# Variants of a minibinder against a GCN5 family acetyltransferase

The target is a GCN5 family acetyltransferase from Gammaproteobacteria.

Target sequence: MQLVFNPASDARYAESLTLENMSAYYQSRGIEWDHQRFLESWQELDNFEICVDEERVGLVRFSYDQGETTYLRDFQLEPQFQGRGYGSKSISLIKQHARERVCSQIILRVFIENPAVQLYQAHGFSKSSENNGLMEMVCRL

Starting binder sequence: MERVRHYRIDYRNLRELYRRVERIAEEMAGGEPAEVVVYDRRKGRFVRVRFDTEWELMLYLFGLL

Folding the sequences together gives this model.
Amino acid sequence: MQLVFNPASDARYAESLTLENMSAYYQSRGIEWDHQRFLESWQELDNFEICVDEERVGLVRFSYDQGETTYLRDFQLEPQFQGRGYGSKSISLIKQHARERVCSQIILRVFIENPAVQLYQAHGFSKSSENNGLMEMVCRL
Amino acid sequence: MERVRHYRIDYRNLRELYRRVERIAEEMAGGEPAEVVVYDRRKGRFVRVRFDTEWELMLYLFGLL
């Protein structure tokens, strides 16, 4: 079994998956999805599909402060692939991705009620701030 | 009476942008809208955007959560 990141070209897949996984968090906060802003972000971010043995299982998207910080901007697994250890394997690859870009840290934001907080904590991320239930977490590399 | 706070964000890197966004979001938590003039790197110019809530601002400027 081999987990890899491949360059992503399917913005519609990415948008649908993110909405499927995140819509409840958005609805609870009165956040309305902005399709046009998503399309703009697609052109701004470095987008990858997560693949296991050539099967697409998820999405990971990045931005960077060159030589300093990798920002994990989106990280989603398809529901049927959750709970199989792919999250942990993906975080290991995210760390490698950041090291290859000579970054010394990874920063992400996550809603405090999202169970992914526990996954991030288990992999060396720690809370650095919180604003209205949105947590910033940092992993030093 | 509705008050709209006005901000201008010029930034050298994403860390500066995100720290300004956090501070603006804190000020907006009282329910006041914000109008933000921020550099859009893709368009190569400043754009003016109004946000009625801190979540609209954070989604727009942090990207997707």

All structures and effects on binding described here are computed predictions, not laboratory measurements.

## 1. Position 22

Changing E to Y at position 22 of the binder makes the modelled interface deteriorate sharply. In the first helix, binder E22 forms a salt bridge with target R109, although it also lies near the like-charged target E136. With tyrosine, the binder cannot be placed reliably, suggesting that the attraction matters more than the repulsion. The starting sequence remains the working design.

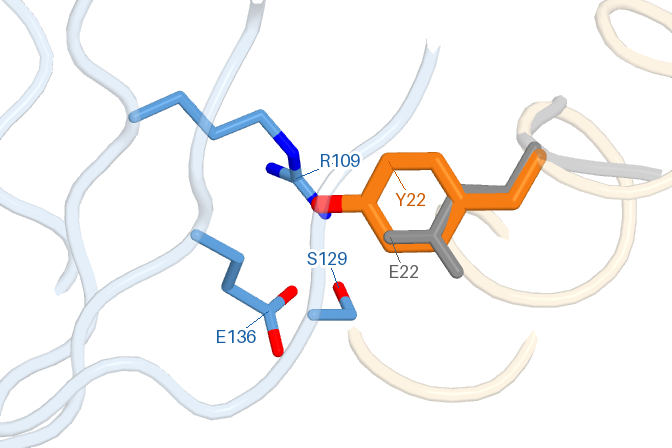
E to Y at position 22, overlaid on the earlier pose, with the old side chain gray, the new one orange and target R109, S129 and E136 blue. Here and below, any dashes link polar atoms that lie close in one sampled model; the text counts only contacts that most of the models share.

## 2. Positions 14, 26 and 65

Together, L to V at position 14, E to S at position 26 and L to F at position 65 are expected to hurt. Binder L14 rests against target S63, Y64, D65 and Y71, whereas binder E26 and the terminal L65 only graze the target. The mutant's placement is uncertain, and no single change can be blamed. All are dropped.

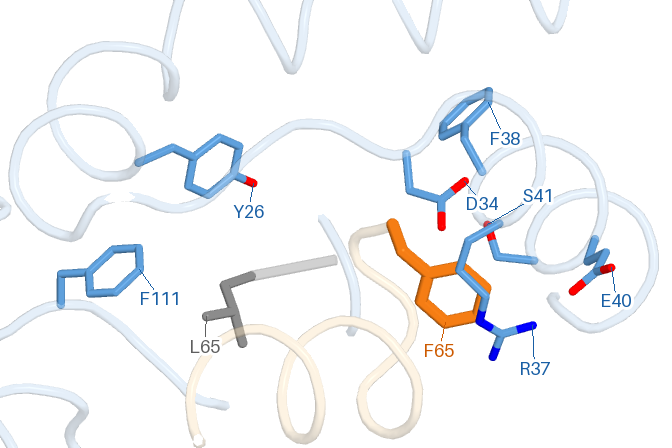
L to F at position 65, overlaid on the earlier pose, with target residues including Y26, R37 and F111.

## 3. Position 62

With F to Q at position 62, the modelled interface deteriorates. Binder F62, in the second helix, lies against target R109 and L134, and its backbone hydrogen-bonds to target R73. The mutant has no dependable binding arrangement and is set aside. Glutamine offers the same backbone groups, so the likely cost is losing a broad nonpolar ring.

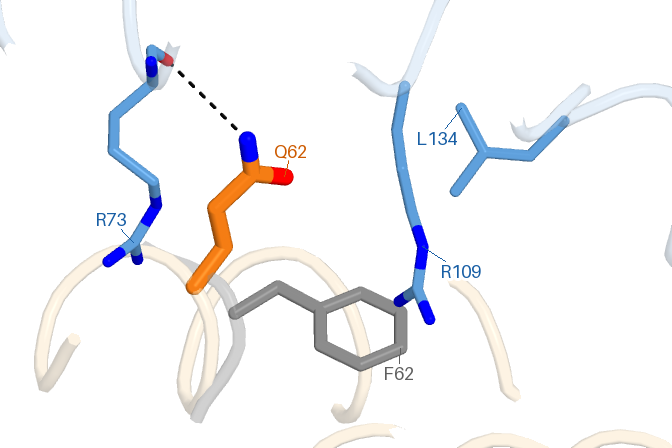
F to Q at position 62, with target R73, R109 and L134.

## 4. Positions 60, 61 and 64

This mutant combines Y to L at position 60, L to H at position 61 and L to M at position 64, and is expected to hurt severely. In the second helix, binder Y60 leans on target R37, while binder L61 and the loop residue L64 brush target R73. Losing the ring beside an arginine may contribute, but the new contacts are uncertain and the effects cannot be separated. The working design stands.

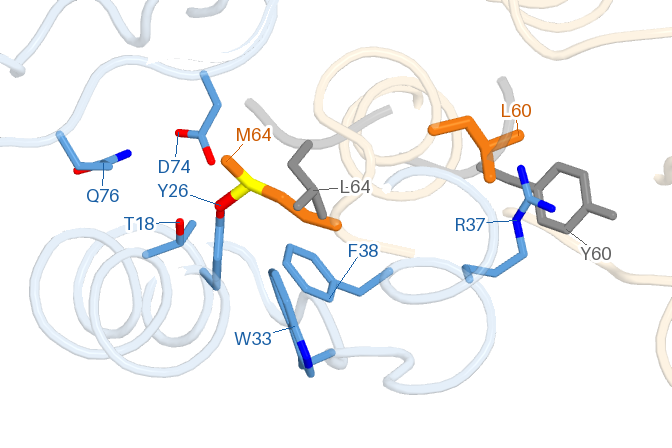
L to M at position 64 and Y to L at position 60, with target residues including Y26, R37 and D74.

## 5. Position 18

The modelled interface improves greatly with Y to F at position 18. Binder Y18, in the first helix, contacts target Y71 and hydrogen-bonds to target R73. Phenylalanine gives up that bond, stays against target Y71 and also reaches target R109. The ring appears to be the useful part, and the hydroxyl's bond may not repay the cost of shedding water. This mutant becomes the working design.

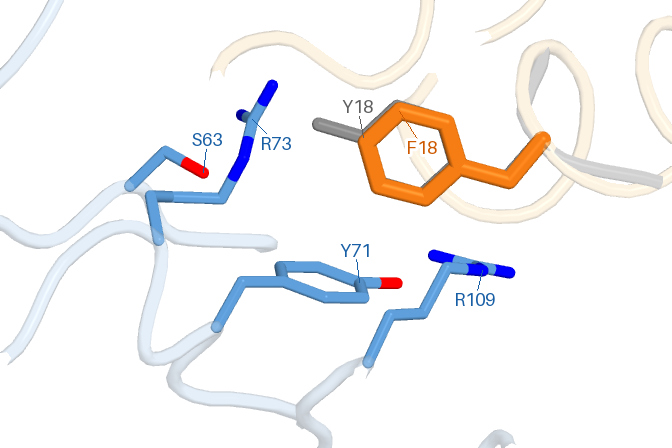
Y to F at position 18, with target S63, Y71, R73 and R109.

## 6. Position 43

A change of K to H at position 43 is expected to hurt and is not kept. The binder's loop lysine makes only marginal contact with target E40, and histidine has no consistent partner. Elsewhere, binder L65 loses contact with target F111. Since histidine is mostly neutral, weaker attraction to the acidic patch is a plausible cause.

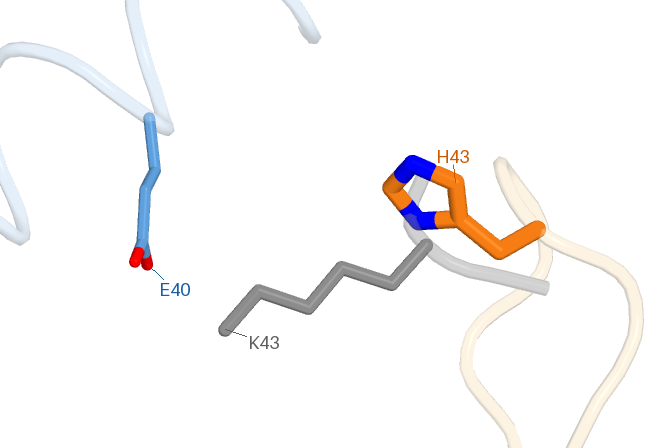
K to H at position 43, with target E40.

## 7. Position 61

Changing L to F at position 61 improves the modelled interface substantially and is carried forward. Binder L61 has no persistent contact, whereas F61 hydrogen-bonds through its backbone to target R73.

Binder L14 gains contact with target Y64, binder L59 meets target Y26, and binder R42 bonds to the backbone of target Q43. Meanwhile, binder F18, F62 and L65 lose contact with target R109, L134 and F111, respectively. These scattered shifts suggest that the larger ring acts indirectly, by altering how the binder sits.

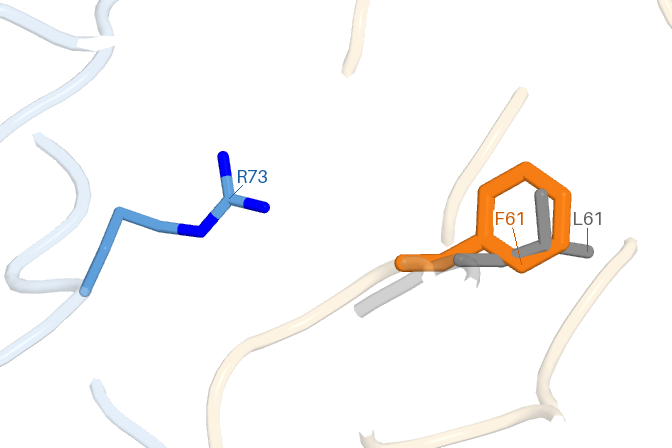
L to F at position 61, with target R73.

## 8. Position 18

With F to L at position 18, the modelled interface deteriorates markedly. Both side chains touch target Y71, so the contacts do not explain the difference. A flat ring may cover this surface better than a branched side chain. Given the earlier tyrosine result, the site seems to prefer an aromatic ring without a hydroxyl, and binder F18 stays.

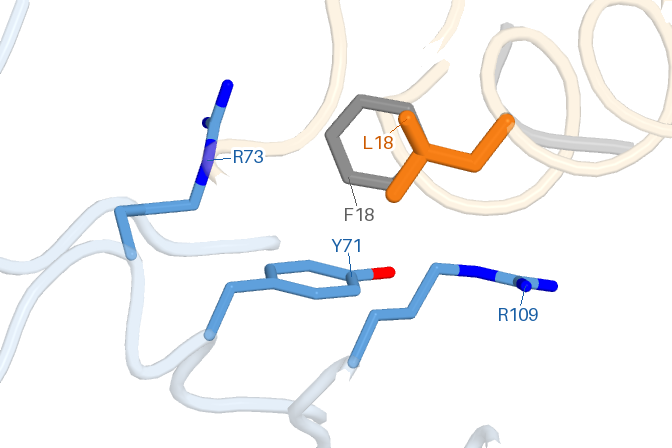
F to L at position 18, with target Y71, R73 and R109.

## 9. Positions 15, 42 and 64

Combining R to K at position 15, R to V at position 42 and L to V at position 64 leaves the modelled interface about as good as before. Binder K15 retains backbone hydrogen bonds to target D65 and Y71 but lacks the salt bridge to target E68. Binder V42 still touches target Q43 and E44, without the bond to the former's backbone. Binder V64 gives up packing against target F111 and L134 and a backbone bond to target Y26.

New contacts may compensate: binder F18 meets target R73, and binder K43 forms a salt bridge with target E40. The changes are not adopted.

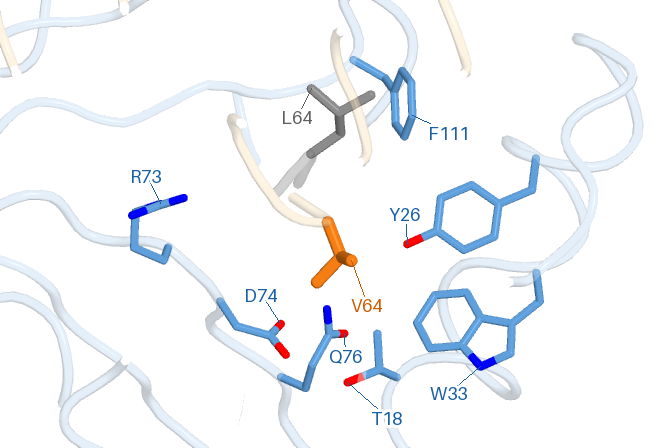
L to V at position 64, with target residues including Y26, R73 and F111.

## 10. Positions 14, 15 and 65

Together, L to V at position 14, R to P at position 15 and L to Y at position 65 are expected to hurt greatly. In the working design, the backbones of binder L14 and R15 bond to target D65. Binder L65 now nestles among target L72, D74, L108, R109 and V110.

The mutant cannot be positioned with confidence and is discarded. Proline removes a backbone hydrogen-bond donor and tyrosine may crowd the terminal pocket, but neither explanation is tested alone.

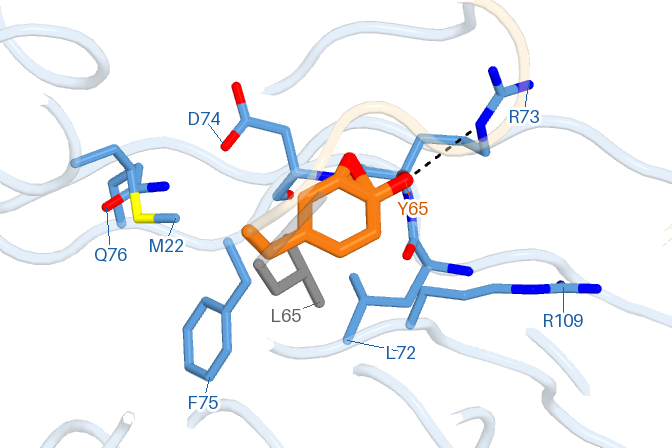
L to Y at position 65, with target residues including L72, D74 and R109.

## 11. Positions 40, 49 and 52

With D to S at position 40, V to L at position 49 and D to N at position 52, the modelled interface improves. None of the replaced residues holds a steady contact. Binder S40, in the second strand, now hydrogen-bonds to target E44, and binder L49, in the third, reaches target R37. The binder's loop residue N52 remains without a partner.

Binder R50 gains a backbone bond to target R37, and binder E56 engages target I31 and the backbone of target E32. Binder Y60 and L64 lose backbone bonds to target R37 and Y26, respectively. Removing negative charge near a glutamate may help, but credit belongs to the whole set, which enters the working design.

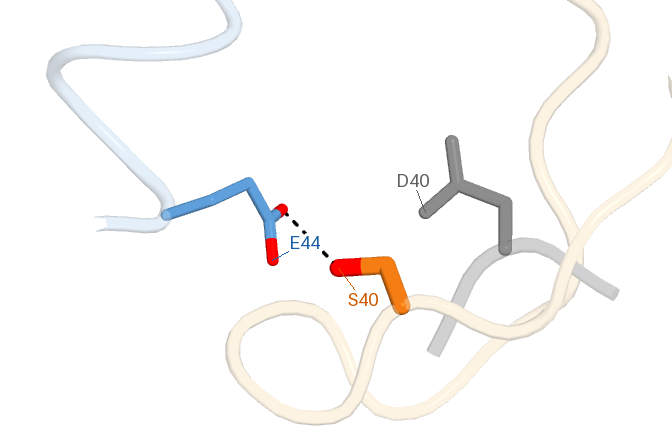
D to S at position 40, with target E44.

## 12. Position 14

Changing L to E at position 14 is expected to make little difference. Glutamate preserves the backbone bond to target D65 and packing against target D65 and Y71. It loses target Y64 but adds a hydrogen bond to target S63 and a salt bridge to target R73. Polar gains apparently balance lost nonpolar contact, and leucine is retained.

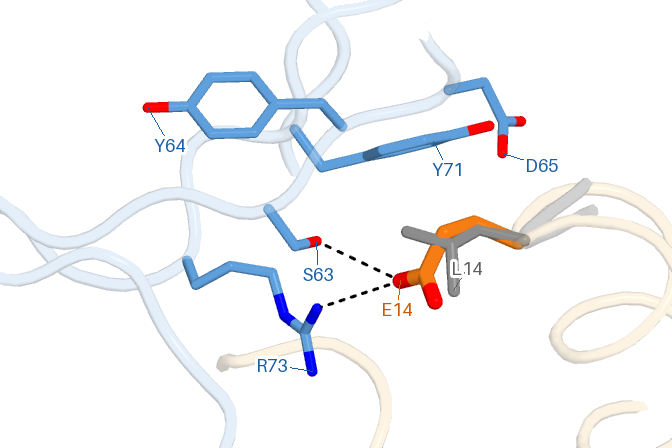
L to E at position 14, with target S63, Y64, D65, Y71 and R73.

## 13. Position 49

After L to Y at position 49, the modelled interface holds roughly level. Binder L49 rests on target R37, while tyrosine instead touches and hydrogen-bonds to target E40. This looks like an even trade between neighbouring turns of a target helix. The working design keeps leucine.

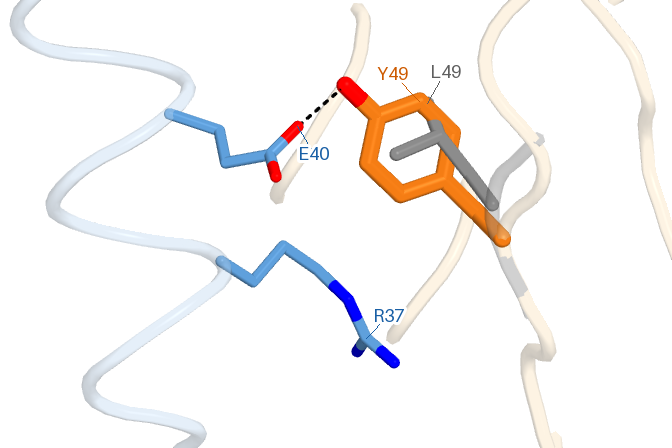
L to Y at position 49, with target R37 and E40.

## 14. Position 55

A change of W to S at position 55 is expected neither to help nor to hurt appreciably. Binder W55, in the second helix, spans target R29, I31, F111, N132 and L134, of which serine retains only I31. The contacts do not explain this tolerance, which shows that a widely contacting residue need not be essential. Tryptophan stays in the working design.

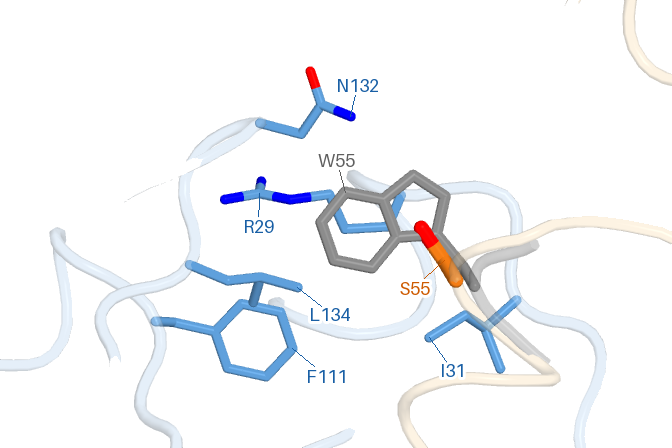
W to S at position 55, with target R29, I31, F111, N132 and L134.

## 15. Position 65

With L to P at position 65, the modelled interface deteriorates steeply. Binder L65 occupies its pocket and forms backbone-to-backbone hydrogen bonds with target R109 and F111. Proline contacts only target R73 and D74, and those bonds disappear, as do bonds from binder E56 to target E32 and binder Y60 to target R73. Its short, constrained ring and missing amide hydrogen probably spoil both packing and backbone pairing. The change is rejected.

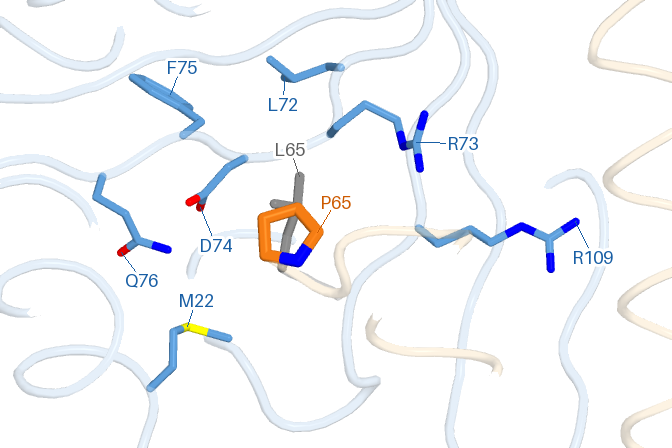
L to P at position 65, with target residues including L72, R73, D74 and R109.

## 16. Position 49

Changing L to P at position 49 is expected to hurt, so leucine remains. Proline loses the contact with target R37. Hydrogen bonds from binder S40, R50 and E56 to target E44, R37 and E32, respectively, also vanish, although binder R42 gains contact with target E40. Because tyrosine is tolerated without resting on target R37, distortion of the binder's strand is the likelier cause.

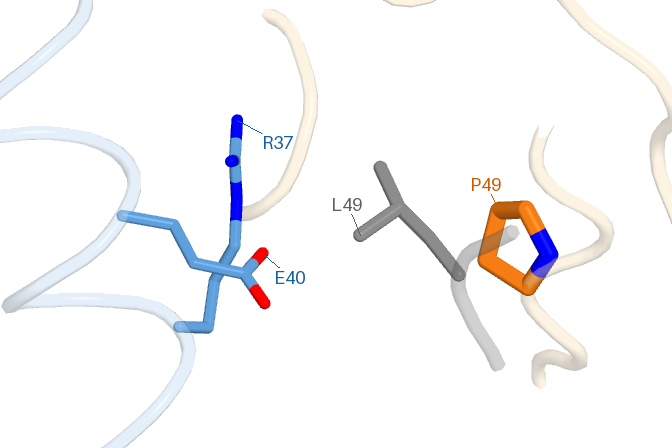
L to P at position 49, with target R37 and E40.

## The resulting design and the target's preferences

The best design is mutant 11, whose modelled interface is confidently predicted and far better than that of the start. It carries Y to F at position 18, D to S at position 40, V to L at position 49, D to N at position 52 and L to F at position 61.

Final binder sequence: MERVRHYRIDYRNLRELFRRVERIAEEMAGGEPAEVVVYSRRKGRFVRLRFNTEWELMLYFFGLL

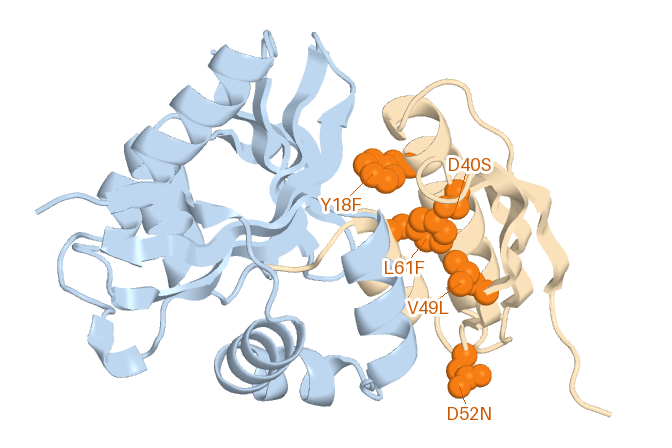
The final complex, with the target pale blue, the binder pale orange and side chains that differ from the start as orange spheres.

The predictions favor phenylalanine at binder position 18, against target Y71, and at binder positions 61 and 62, whose backbones engage target R73. They also favor glutamate at binder position 22, opposite target R109, and a terminal leucine that fills the pocket around target L72 and L108 while pairing its backbone with target R109 and F111. Lysine is preferred to histidine at binder position 43. Binder S40, L49 and N52 are supported only as a group, and binder Y60 is never tested alone.

There is predicted room for variation at binder positions 14 (leucine or glutamate), 49 (leucine or tyrosine) and 55 (tryptophan or serine). In the binder, the predictions disfavor tyrosine or leucine at position 18, tyrosine at 22, glutamine at 62, and proline at 49 or 65, where backbone shape and hydrogen bonding appear to matter.